Recognition of a PilZ domain-containing protein by an antibody Fv

The starting design was an antibody Fv modelled against the strands and adjoining loops of a PilZ domain-containing protein from Rhodospirillales.

Target: MIKNLLDKLFGKKEIRREGREFGVIGTVAVNNIDYSLDNWSSSGYAITGYDGPLRRGDHVDIHFRLELDGGALEFDCKSIIVRIEPDKETMAGVFVEMSPETRILIANYFDS

Starting design: VH: QVQLQESGAEVMKPGASVKISCKATGYSFTLYFMEWVKQRPGHGLEWIGEIFVLVNLTYYNEKFKGKATFTADTSSNTAYMQLSSLTSEDSAVYYCARLPGPIHYWGQGTTLTVSS VL: DIELTQSPATLSVTPGDSVSLSCRASQSVGQNLHWYQQKSHESPRLLIKYAKTLVSGIPSRFSGSGSGTDFTLSINSVETEDFGMYFCQQRYSDPDTFGGGTKLEIK

This is the structural model for those sequences.
């Protein structure tokens, strides 16, 4: 289920894996609790270690942070949860109502 | 103000296909899952699956894979469910719905009768 | 699939009685358990979401309790408009499932 979601959510867009094994540290704060970023694209994200009460269809504000050599890629965004796998403690969401500034930030990251 | 309006009752023969519509008004159609639920007399409620229109994401209950197909038309804010290869077991009331979250609404139901 | 077992199947009461309806899950669903009312020839109506949260516009005589596997819908002083079917639903794990229902009928 999550694998099919990631294919549809991210499609032909470039997907980045962001974890300690890749030398990059990313987090998404959901209801002010930080979760480890697993994968993301310009359209959405997946996190691990999710044990919260939210489920698919819930609307939430998130804080995205990705550590980079020269600082951080960081933004606030509205998100809709599109999948939870409780057994694997994974959650996936889409970015919605993204500001023009944030869209440019993300586009510049993926064009590098 | 949120309203889900389903298409009218259908009488179909076995082996045919039918397409049930659900027109949504009063909210941002693409930002919420649309659920489909089957209700047969004496069998209660069964979740068929859902569609999230913004990214064209569909989930099907395994029992209904190959039976049900979800689509949507954003220009008319209408979700569709097609049921194929109809049998008498498909005779039921079918609901579209927005299930628990900040907003929750049900369509009025579409009665499908499949007669031999 | 998570099976939801509702009991009793039928509950016959007089208006003014207080009642409790049970829903038991075959495995934990946390608090992702919801209660619906369905009257004859009508669509279901959500009463309680996330086990305990009363939906806006639903009378305060309705309440929900429980978590994990054992859940209860309580109606304090049943009114004549309360007769009908009551269903629980879990949305913790795919597929979503519903209980078989409890019929609340006039004695």

Numbering runs sequentially along each chain, and residues without a VH or VL label belong to the target. VH L31, F33, F52 and L57 covered a hydrophobic strand surface formed by I80, V82 and V94. VH E50, VL D94 and VL D96 formed salt bridges with R56, while VL Y92 lay against R55 and P86.

All structures were computed, and every gain, loss or preservation of binding was judged by calculation rather than measured. Each design was compared with the best so far, called the reference.

The first design, VH E50K + VL Y50G, was predicted to bind far worse than the start. It could not be placed reliably on the target. VH E50 had paired with R56, so lysine probably brought repulsion, although the loss of VL Y50, which grazed D58, may have contributed.

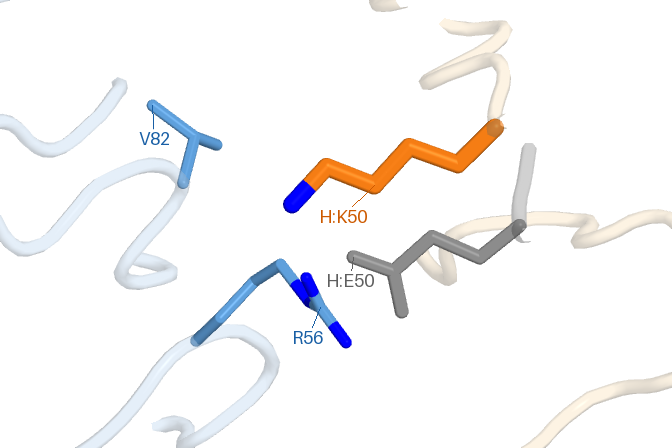
VH E50K near R56 and V82, with the old side chain gray, the new one orange and target residues blue. Dashes in these pictures mark polar contacts in a single prediction; the discussion ignores those that don't recur across predictions.

Owing to VH L31S + VL D94K, the modelled complex weakened greatly, and its arrangement became uncertain. Serine offered little to replace leucine against I80, and lysine reversed the charge of a partner of R56. Either could have been responsible.

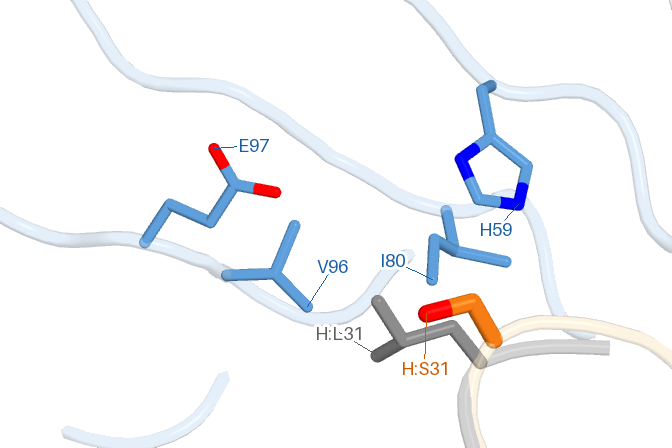
VH L31S, laid onto the earlier design's pose, with H59, I80, V96 and E97.

The outcome of VH F52M + VH Y59V was a predicted loss of binding. Methionine kept the contact with I80 but not those with V82 and V94, and valine gave up the tyrosine's hydrogen bond to the V82 backbone and its contact with R83. VH V55 settled against V94, apparently without compensating for the lost rings.

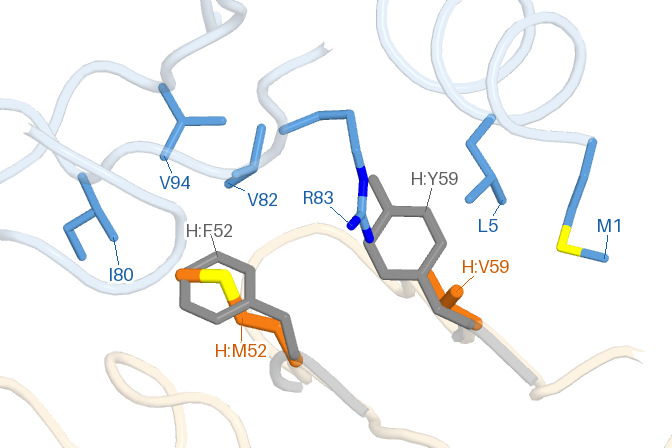
VH F52M and VH Y59V with I80, V82, R83 and V94.

With VH Y32A + VH F52Y, computed binding was far worse, and no dependable pose emerged. Alanine removed the ring resting on H59, while tyrosine added a hydroxyl at the hydrophobic patch, where it may have been poorly accommodated.

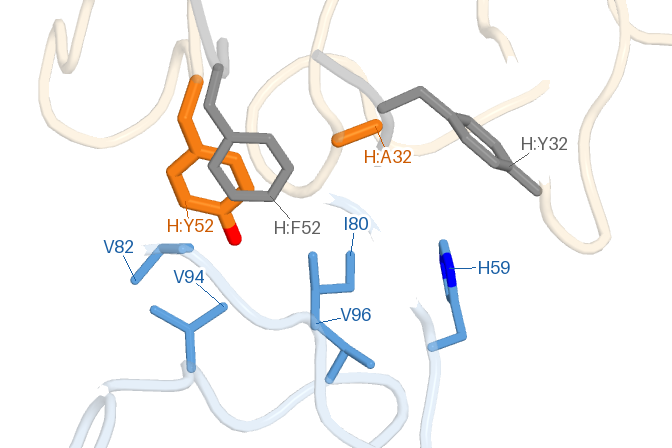
VH F52Y and VH Y32A with H59, I80, V82 and V94.

VH L31I + VH Y32K greatly weakened the predicted complex, leaving its geometry unresolved. VH L31 had covered I80 and hydrogen-bonded to H59 through its backbone. The loss of the neighbouring ring against H59 was again a plausible cause, but the branching of isoleucine could also have mattered.

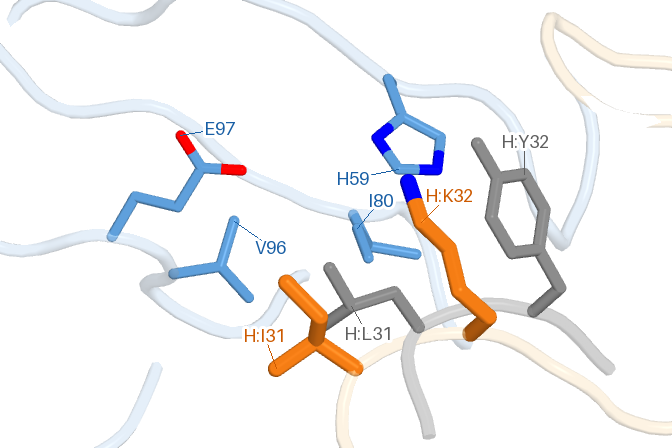
VH L31I and VH Y32K with H59, I80, V96 and E97.

The result of VH F33R + VL D94P was a large predicted loss, with no credible placement of the Fv. VH F33 had spanned R56, G57 and V82. Arginine there would put positive charge beside R56, just as proline removed an acidic partner of that residue.

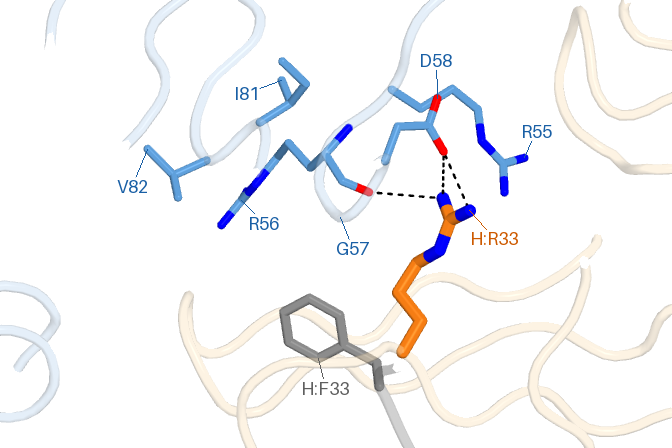
VH F33R with R56, G57 and V82.

VH V55T + VL Y92F was computed to bind worse than the reference. Threonine brushed K8 where valine had brushed L9 and V94. Phenylalanine stayed against R55 and made a backbone hydrogen bond to it, but left P86. VH Y59 also moved from R83 to R56. These small exchanges did not clearly explain the loss.

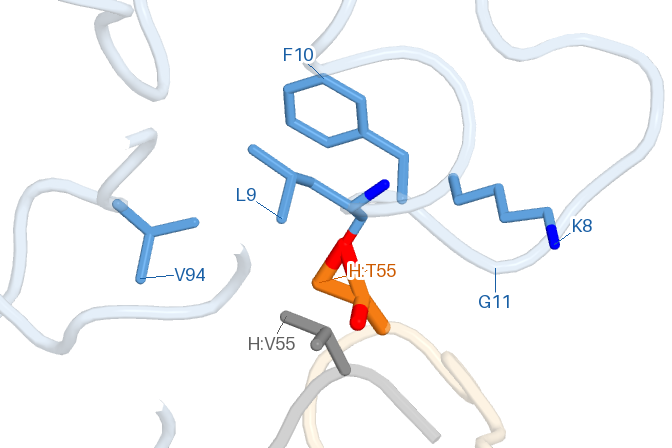
VH V55T with K8, L9 and V94.

With VL N32Y + VL Y92L, the modelled complex held about as well as before. Asparagine had hardly reached R55, whereas the new tyrosine lay against it and hydrogen-bonded to the P53 backbone. Leucine lost P86 and most of the contact with R55, so gain and loss may have cancelled. The starting design remained the reference.

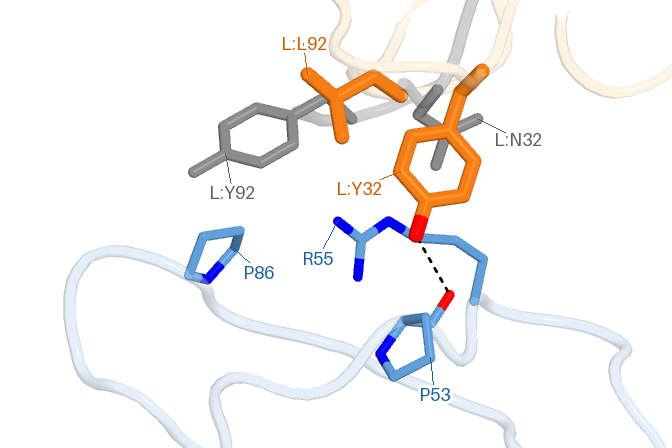
VL N32Y and VL Y92L with P53, R55 and P86.

The outcome of VL N32R + VL Y92I was a drop in predicted binding. Arginine reached the P53 backbone and R55 and formed a salt bridge with D58, while isoleucine only skimmed R55. The Fv shifted, however, and VH L31 lost its hold on H59 and I80, which probably outweighed the new charge pair.

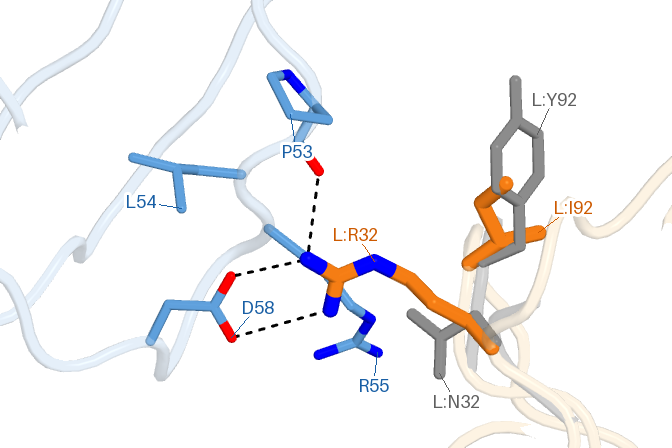
VL N32R and VL Y92I with P53, R55 and D58, the old binder laid onto the new pose.

For VH F33H + VL R91G, predicted binding was far worse, and no trustworthy pose was found. Glycine removed a like charge near R56, but any relief was insufficient. The smaller, more polar histidine may have covered V82 poorly, or VL R91 may have supported its loop.

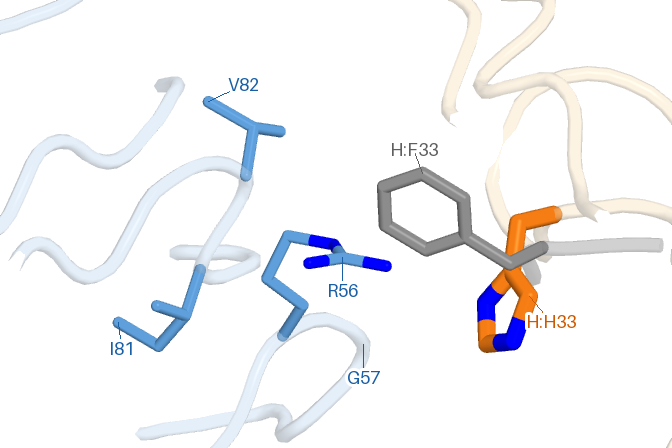
VH F33H with R56, G57 and V82.

Owing to VL G30R + VL N32H, the predicted complex strengthened. Glycine had made no lasting contact, whereas arginine hydrogen-bonded to the D51 backbone. Histidine lay against both P53 and R55. Together they appeared to extend the interface along this target loop, and the design became the reference.

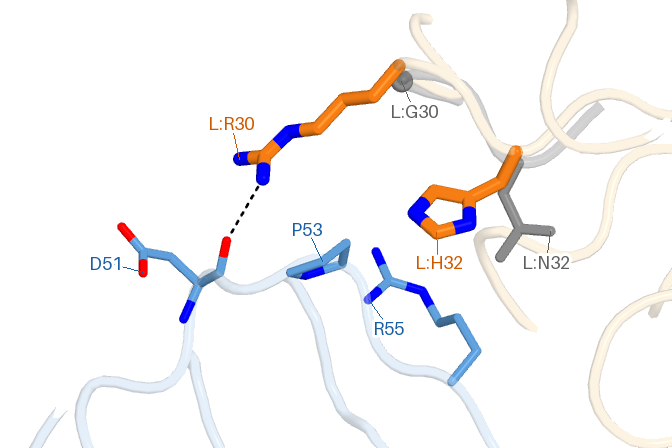
VL N32H and VL G30R with D51, P53 and R55.

VH L31I + VH G101R brought a loss of computed binding. Isoleucine kept the backbone hydrogen bond to H59 but turned from I80 toward V96 and E97. Arginine formed a salt bridge with D58, which glycine had scarcely reached. Meanwhile VL H32 left P53 and VL Y92 left P86, suggesting that the new contacts came at the expense of the VL fit.

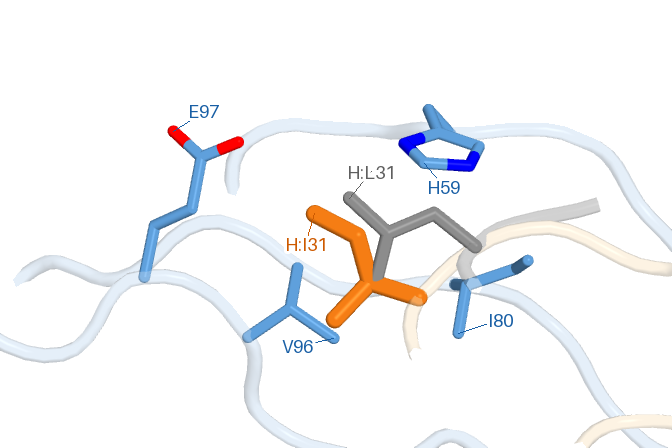
VH L31I with H59, I80, V96 and E97.

VL H32F + VL S93R was predicted to bind better than the reference. Phenylalanine preserved the contacts with P53 and R55, and arginine formed a salt bridge with D87 where serine had been idle. VL Y92 lost its hold on R55. The charge pair was a plausible source of the gain, though the more hydrophobic ring may have shared in it. Both mutations were carried forward.

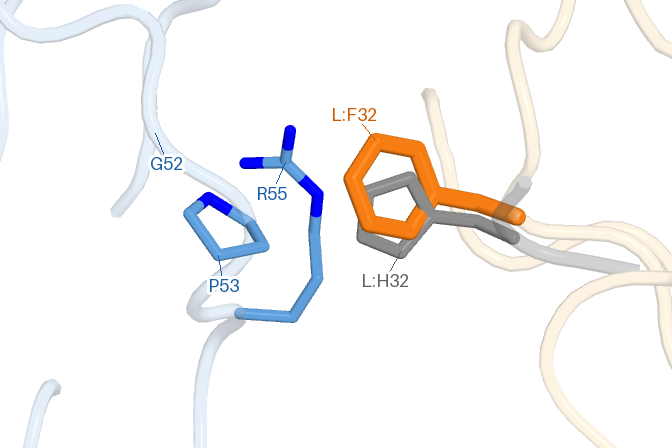
VL H32F with G52, P53 and R55.

With VH V55N + VH P100N, the modelled complex grew stronger. Asparagine at VH 55 gave up valine's contact with L9 and only grazed V94, and neither residue at VH 100 engaged the target steadily. Elsewhere, VL R91 hydrogen-bonded to the R56 backbone, VL Y92 returned to R55 and VH L31 reached V96. The benefit was therefore probably indirect, perhaps through loop shape. This design became the reference.

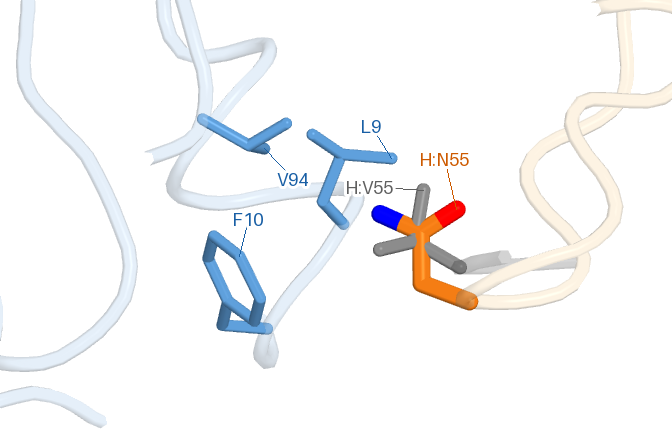
VH V55N with L9, F10 and V94.

The outcome of VL Q31L + VL F32W was a large loss of predicted binding. Leucine lost glutamine's faint contact with P53, while tryptophan still lay against P53 and R55. VL R30 lost its bond to D51, and VH F52 left V82. The bulkier ring may have displaced the Fv, though these changes only partly explained so large a fall.

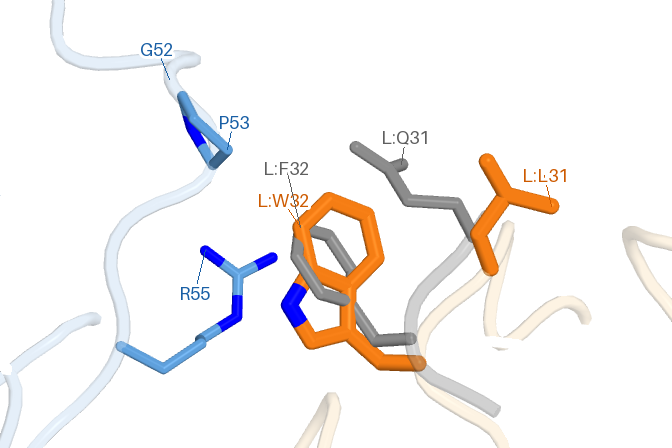
VL F32W and VL Q31L with G52, P53 and R55.

The best design overall carried VH V55N + VH P100N + VL G30R + VL N32F + VL S93R. Its interface was modelled with confidence, and it was predicted to bind far better than the start.

Final design: VH: QVQLQESGAEVMKPGASVKISCKATGYSFTLYFMEWVKQRPGHGLEWIGEIFVLNNLTYYNEKFKGKATFTADTSSNTAYMQLSSLTSEDSAVYYCARLNGPIHYWGQGTTLTVSS VL: DIELTQSPATLSVTPGDSVSLSCRASQSVRQFLHWYQQKSHESPRLLIKYAKTLVSGIPSRFSGSGSGTDFTLSINSVETEDFGMYFCQQRYRDPDTFGGGTKLEIK

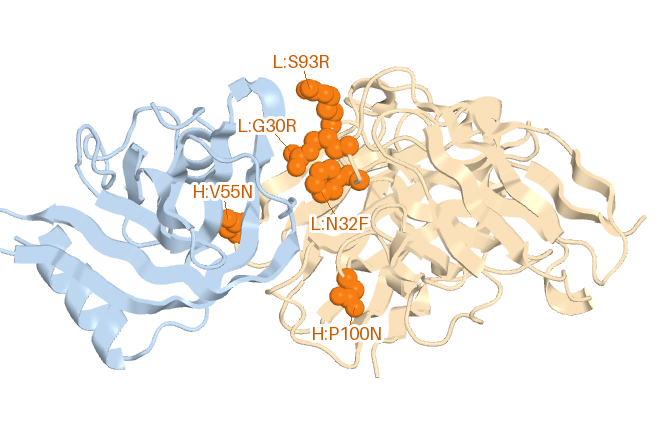
The whole final complex, with the target pale blue, the binder pale orange and side chains that differ from the start as orange spheres.

Because mutations came in pairs, the preference at any single position remained an inference. The predictions favored a preserved core: leucine at VH 31 and phenylalanines at VH 33 and 52 over the hydrophobic strands, tyrosine at VH 32 against H59, tyrosine at VH 59 bonding to the V82 backbone, and acids at VH 50 and VL 94 for R56. At the edges, they favored arginine at VL 30 for the D51 backbone, a moderately sized ring at VL 32 against P53 and R55, tyrosine at VL 92 against R55 and P86, and arginine at VL 93 for D87. Asparagines at VH 55 and 100 were favored together, without an evident direct role. The predictions disfavored designs that removed the acids around R56, replaced core aromatics, combined tryptophan at VL 32 with leucine at VL 31, or reached D58 at the cost of established contacts.